# Fitting a nanobody to YsiG

The nanobody covers a largely helical surface near the C-terminus of YsiG, a UPF0213 protein from Lactococcus lactis subsp. lactis. Here leucines and isoleucines lie among lysines and glutamates, offering both hydrophobic packing and salt bridges. CDR2 and nearby framework residues meet the helix, while CDR3 also reaches the adjoining strand and loops.

Target sequence: MNQYFTYILQCSDKTLYCGYTTDLEKRLATHNSGKGAKYTKTRLPVKLLASVDFDNKNDAMSCEWWFKHKLVRKQKLSLIKNDLIKEKFIEYLELKQKKNIHLK

Starting nanobody: ELQLVESGGGLVQAGGSLTVSCAASGFTISLYSVGWSRQAPGKERELVAMIFTDGDTLYADTVEGRFTISRDNAKNTLYLQMNSLKPEDTAMYYCVAREYTRGVSRSDITDYWGQGTQVTVSG

Co-folded model of the target and the binder:
Amino acid sequence: MNQYFTYILQCSDKTLYCGYTTDLEKRLATHNSGKGAKYTKTRLPVKLLASVDFDNKNDAMSCEWWFKHKLVRKQKLSLIKNDLIKEKFIEYLELKQKKNIHLK
Amino acid sequence: ELQLVESGGGLVQAGGSLTVSCAASGFTISLYSVGWSRQAPGKERELVAMIFTDGDTLYADTVEGRFTISRDNAKNTLYLQMNSLKPEDTAMYYCVAREYTRGVSRSDITDYWGQGTQVTVSG
């Protein structure tokens, strides 16, 4: 089964990093080994705060983009705390992007 | 058991205001993302507003600034205040409660719908 993740890390300086991966455990280990991203390698250790899974790459990458560019820090922290990242991203797609949502 | 009943629709002149309501029974409205969709004749149903469990709201661009979604948890009721109404707002308005399954695709979203209430805006 293919799973695609948007994930959020807290860095050692308390800043947030948002990324995309197909393997959360591997990606977290890569970040903490200093081989992850330019941003995180100077802010170790990092810890996983939240992740959102999707069944396709495009949604996970779009969610990463939306989280990084459509939210301010206060909103980001609130979404993490309330576990509403996936829900609000899905509704952003439907309400703001007019994208089809398959409904049961 | 789960039931959503809309009311408050009617005929209103362009530029006017109207509030529609959705009474929920069989579940607690504050535990779900709930919203309003509308369907004009010959058109697909479209979501226009959502209120999330944390009380935050999101609107379609076509209604933002004119429509306000709110809920009264004590009455287990969802509202849509519609201001500055236009003839293109004419539609059947449906209440929806949305259930998101974690760890699955968007196709696993389950919606519970009301029967709808008609809003007609005359020019």

All structures and binding effects described here are computed, not measured. Residues are numbered sequentially along each chain, without an antibody scheme. Each variant is built on and compared with the current lead, initially the starting nanobody.

## R106H and I109F

In CDR3, Arg106 forms a salt bridge with target Asp59, and both it and Ile109 rest against target Ile90 and Ile101. With histidine and phenylalanine in their places, the predicted effect is strongly negative. No reliable binding pose emerges; the two rings may fit poorly on this shared patch.

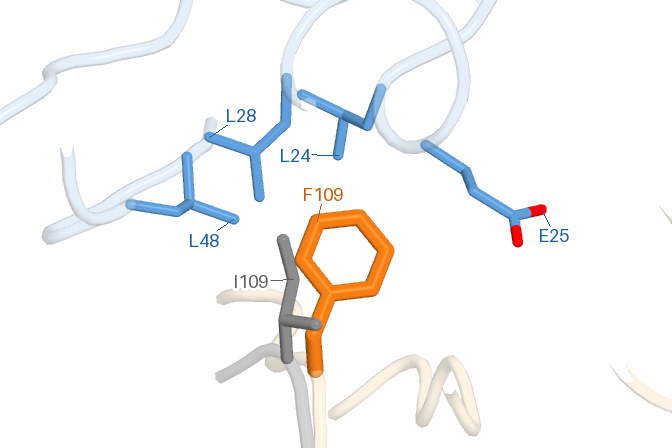
I109F near target Leu24, Glu25 and Leu28, with the old binder overlaid on the new pose (old side chain gray, new orange, target residues blue). Each close-up shows one of several predicted models, with close polar atoms joined by dashes; the discussion ignores those that don't recur across predictions.

## M50Y and D54K

In CDR2, Met50 lies against target Glu91 and Leu95, while Asp54 touches target Leu84 and pairs with Lys88. The mutations have a large negative predicted effect, leaving the binder's placement uncertain. Lysine could repel target Lys88, and tyrosine could crowd the helix.

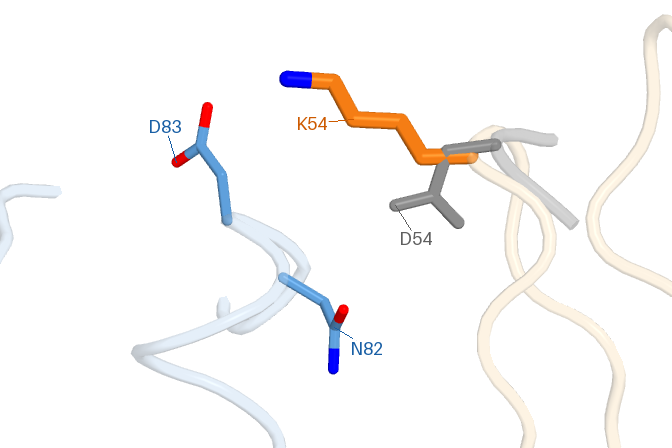
D54K near target Asn82 and Asp83, with the old binder overlaid.

## D54E and R106Y

This variant alters binder Asp54 and Arg106, the salt-bridge partners of target Lys88 and Asp59. Its predicted effect is strongly negative, with no dependable pose. Glutamate keeps the charge but adds length, whereas tyrosine loses the charge; either could be responsible.

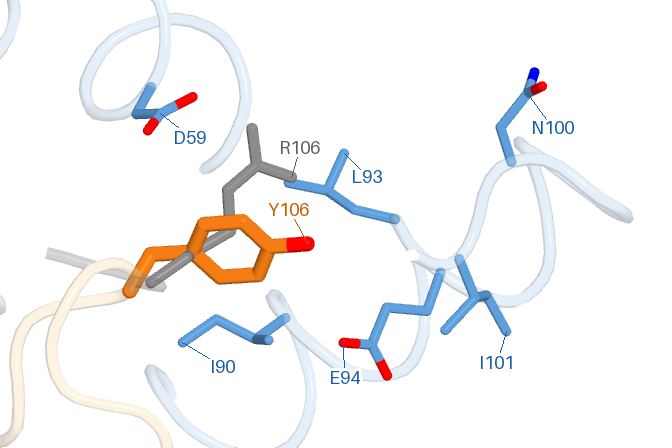
R106Y among target Asp59, Ile90, Leu93 and Ile101.

## R106I and D108G

Binder Arg106 pairs with target Asp59, and binder Asp108 with target Lys104. Removing both charges has a strongly negative predicted effect. The resulting contacts cannot be trusted, but losing two salt bridges while adding a flexible glycine may unsettle CDR3.

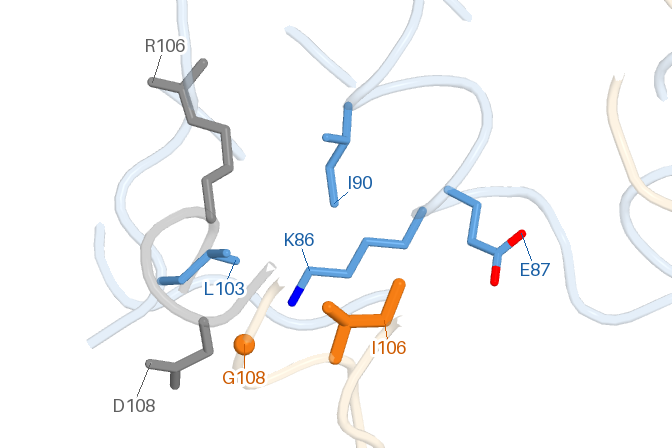
R106I and D108G near target Lys86, Glu87, Ile90 and Leu103, with the old binder overlaid.

## R106I and D111S

Isoleucine again replaces the arginine paired with target Asp59, while serine replaces binder Asp111, which lies against target Leu103. The predicted effect is positive, and this variant becomes the current lead.

Binder Ile106 nestles against target Phe54, Asp59 and Ile90, and Ser111 only grazes target Lys104. Hydrophobic packing plausibly compensates for the lost salt bridge. Since the preceding variant also carries R106I, the accompanying mutation evidently matters.

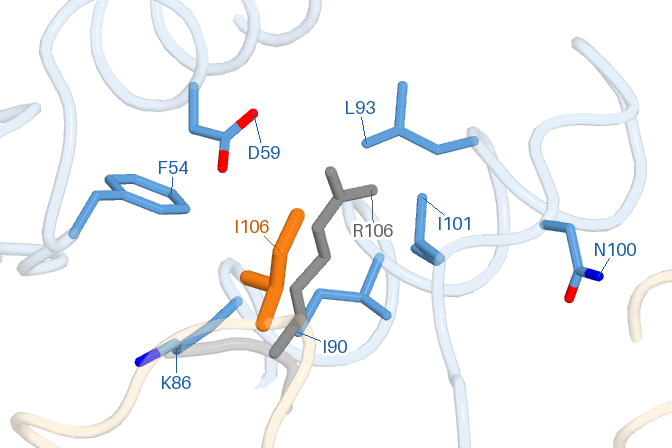
R106I among target Phe54, Asp59, Ile90 and Leu93.

## V104T and I106Q

Binder Val104 makes a backbone hydrogen bond to target Lys86, and Ile106 sits against target Phe54, Asp59 and Ile90. Making both polar is roughly neutral in the prediction, so the current lead stays. The Thr104 backbone bonds to target Gln3, while Gln106 makes little contact. Gains elsewhere, including a salt bridge from binder Glu46 to target Lys98, may offset the lost packing.

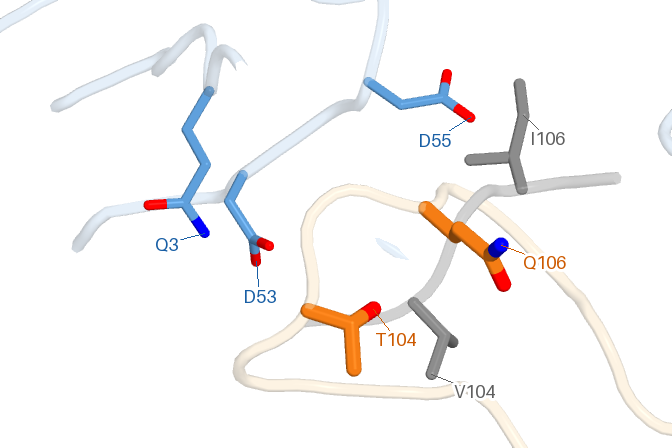
V104T and I106Q near target Gln3, Asp53 and Asp55, with the old binder overlaid.

## F52Q and Y100R

Binder Phe52 covers target Lys88 and Glu91. Binder Tyr100 lies across target Glu87, Ile90 and Glu91, hydrogen-bonding to the last. The predicted effect of replacing both is strongly negative. No convincing pose remains, perhaps because flexible polar chains cannot reproduce the rings' broad contact with the helix.

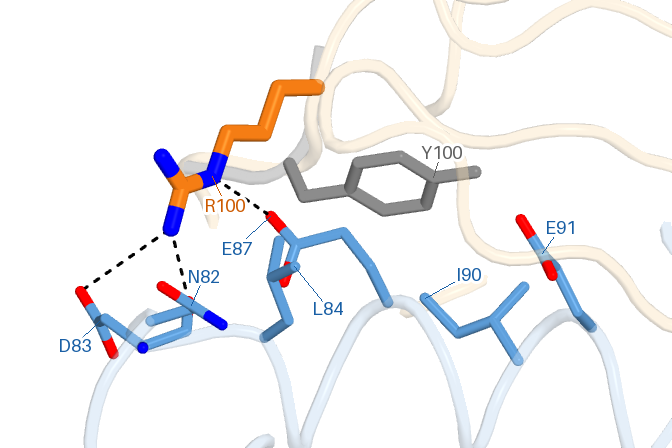
Y100R near target Leu84, Glu87, Ile90 and Glu91.

## S105G and D108G

Binder Ser105 hydrogen-bonds to target Asp55, while binder Asp108 has no steady partner in the current lead. Two glycines give an essentially neutral predicted effect and are not kept. Gly105 holds target Asp55 through its backbone, and packing is both gained and lost elsewhere. D108G may be tolerable here because its salt bridge is already gone.

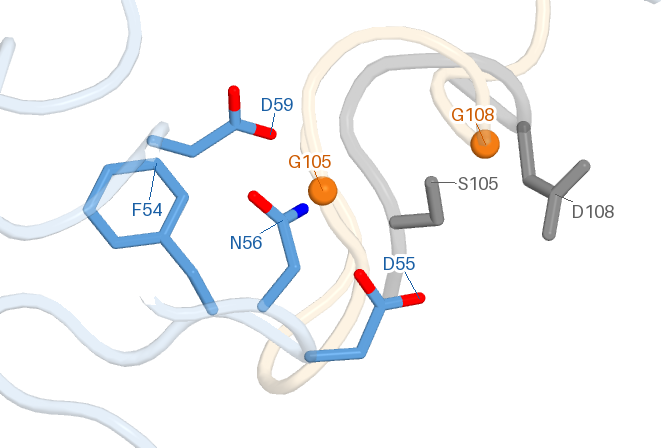
S105G and D108G with target Phe54, Asp55, Asn56 and Asp59.

## F52Q and R102N

Binder Phe52 rests on target Lys88 and Glu91, whereas Arg102 merely brushes target Ser51, Asp53 and Lys86. Here the predicted effect is negative. Gln52 hydrogen-bonds to target Lys88 and Glu91, and Asn102 meets target Asp53, but binder Arg98 loses its salt bridge to target Glu91. The added hydrogen bonds apparently do not repay the loss of that bridge and the ring.

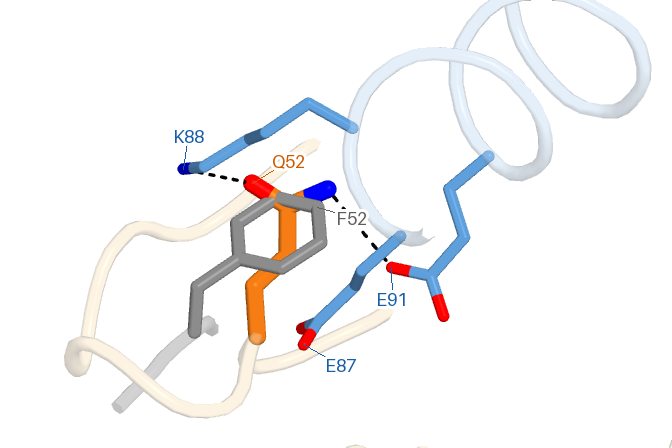
F52Q beside target Glu87, Lys88 and Glu91.

## Y59V and R98N

The backbone of binder Tyr59 bonds to target Lys96, and Arg98 bridges target Glu91 and Glu94. The predicted effect is probably negative. The nanobody adopts a different pose, with the Val59 backbone bonded to target Lys35 and Asn98 just reaching target Glu25. Losing arginine may remove a charge that positions it on the helix.

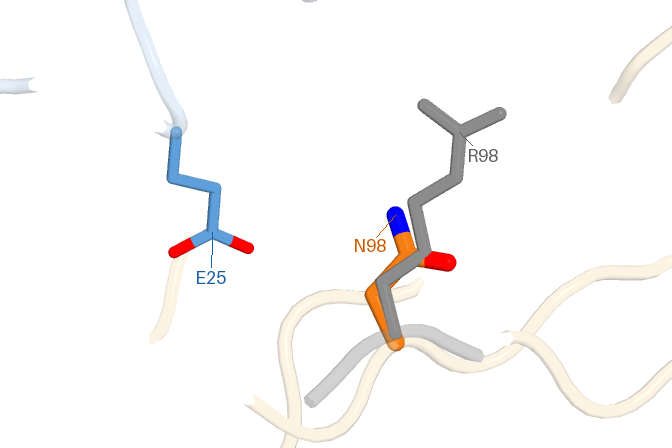
R98N near target Glu25, with the old binder overlaid.

## D54M and S107K

Binder Asp54 contacts target Leu84 and pairs with Lys88; binder Ser107 scarcely reaches target Leu103. This pair of mutations is strongly negative in the prediction and yields no trustworthy pose. The missing carboxylate is a plausible cause, although the added lysine may contribute.

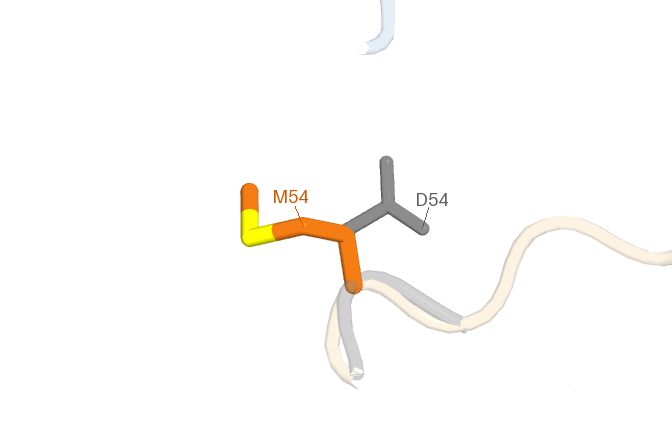
D54M with the old binder overlaid and no target residue close enough to draw.

## V104S and S105G

Binder Val104 bonds through its backbone to target Lys86, and Ser105 bonds to target Asp55. Shrinking both has a slightly positive predicted effect, making this the current lead. Ser104 keeps the backbone bond, Gly105 lightly touches target Asp55, and binder Phe52 gains contact with target Glu87. Smaller residues may let the loop settle more easily.

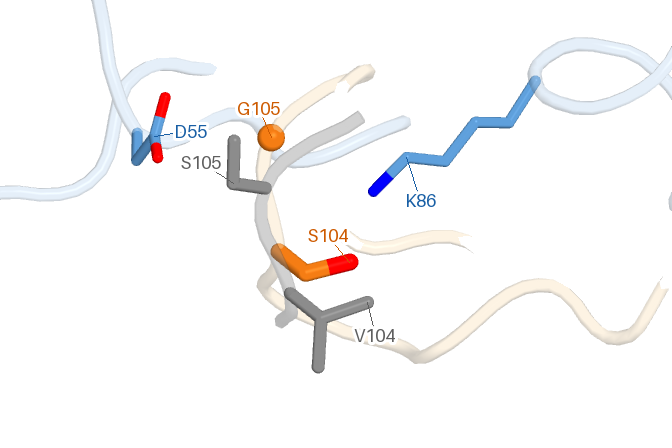
V104S and S105G beside target Asp55 and Lys86.

## T101R and I109V

Binder Thr101 makes a backbone hydrogen bond to target Lys86, and Ile109 leans on target Ile90 and His102. The predicted effect is positive, and both mutations join the current lead.

Arg101 retains the backbone bond, and Val109 still meets target Ile90. Binder Ile106 trades target Phe54 for Phe89, while binder Asp108 no longer lies near the like charge of target Asp55. The benefit may therefore come indirectly, from repositioning the loop.

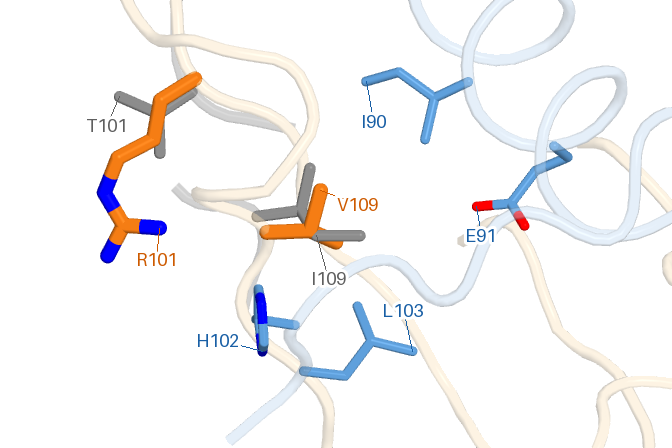
T101R and I109V with target Ile90, Glu91, His102 and Leu103.

## Y100L and I106R

Binder Tyr100 spans target Glu87, Ile90 and Glu91, while Ile106 now contacts target Asp59, Phe89, Ile90 and Leu93. A large negative predicted effect follows, without a reliable pose. Leucine lacks tyrosine's ring and hydroxyl, and arginine, though accommodated at the start, may no longer suit the altered loop.

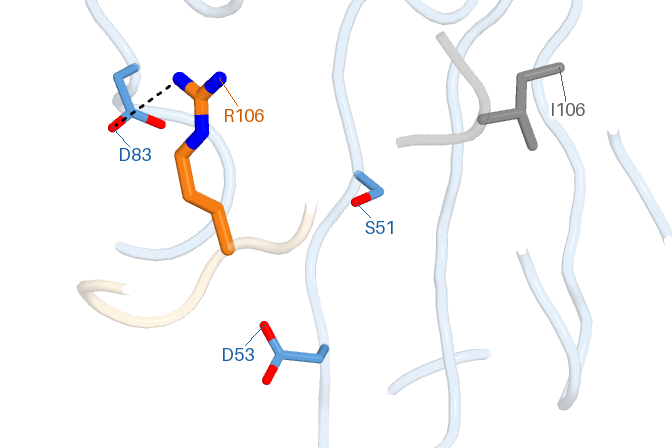
I106R near target Ser51, Asp53 and Asp83, with the old binder overlaid.

## S104V and G105S

These mutations restore the starting residues. Binder Ser104 now bonds to target Lys86 through both backbone and side chain, and the Gly105 backbone bonds to target Asp55. The predicted effect is strongly negative.

Ser105 keeps its backbone bond, but Val104 loses both bonds, and binder Ile106 exchanges target Phe89 and Leu93 for Phe54. The reversal costs far more than the forward change gained, suggesting that the small residues matter more alongside Arg101 and Val109.

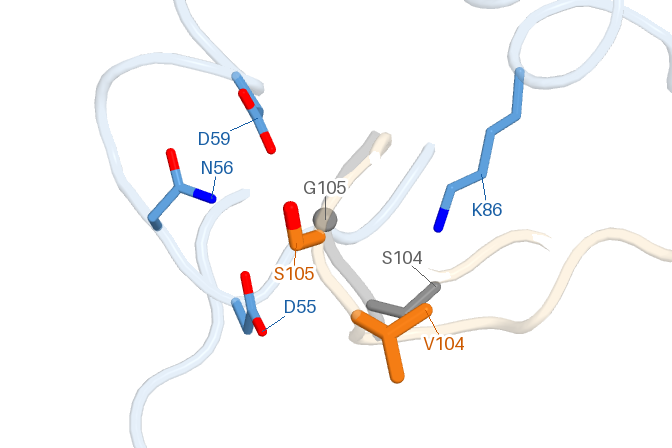
S104V and G105S beside target Asp55, Asn56, Asp59 and Lys86.

## F52W and R101D

Binder Phe52 fits against target Glu87, Lys88 and Glu91, and the Arg101 backbone bonds to target Lys86. Together the mutations have a strongly negative predicted effect, and the pose is unresolved. Tryptophan may be too bulky, or aspartate may be repelled by the helix's glutamates.

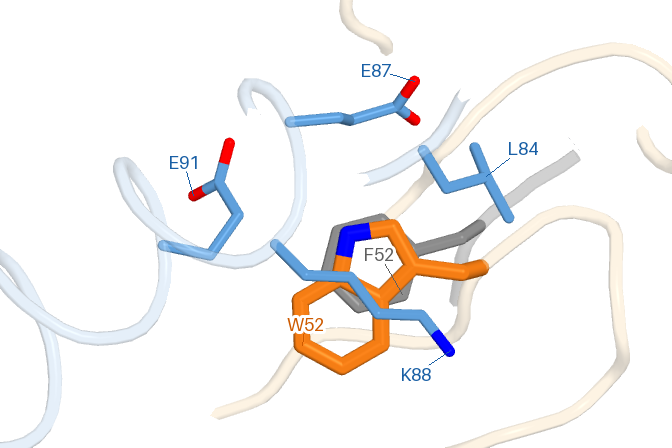
F52W among target Leu84, Glu87, Lys88 and Glu91.

## What YsiG asks of a binder

The best design carries T101R, V104S, S105G, R106I, I109V and D111S, all in CDR3. Their combined predicted effect relative to the start is strongly positive, and the interface is modelled with moderate confidence.

Final nanobody: ELQLVESGGGLVQAGGSLTVSCAASGFTISLYSVGWSRQAPGKERELVAMIFTDGDTLYADTVEGRFTISRDNAKNTLYLQMNSLKPEDTAMYYCVAREYRRGSGISDVTSYWGQGTQVTVSG

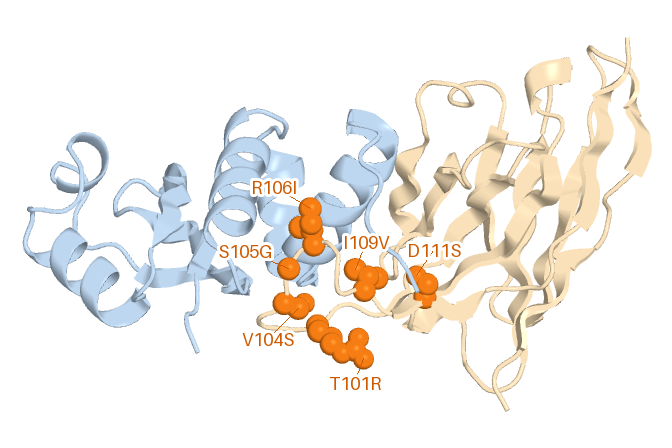
The final complex, with the target pale blue, the binder pale orange and mutated side chains as orange spheres.

The predictions favor keeping the binder's contacts along the helix: aromatic Phe52 and Tyr100 around target Glu91, and hydrophobic Leu47, Met50 and Leu58 around target Leu95. Complementary charges flank them, with binder Asp54 and Asp56 facing target Lys88, binder Asp61 and Glu64 facing target Lys96, and binder Arg98 facing target Glu91 and Glu94.

In CDR3, they favor small residues at 104 and 105 that hydrogen-bond to target Lys86 and Asp55, and aliphatic residues at 106 and 109 against target Ile90, although one variant tolerates glutamine at 106. They disfavor variants that replace binder Phe52, Asp54, Tyr100 or probably Arg98, or that put rings at 106 or 109. Because the mutations come in pairs, each of these single-position preferences remains an inference.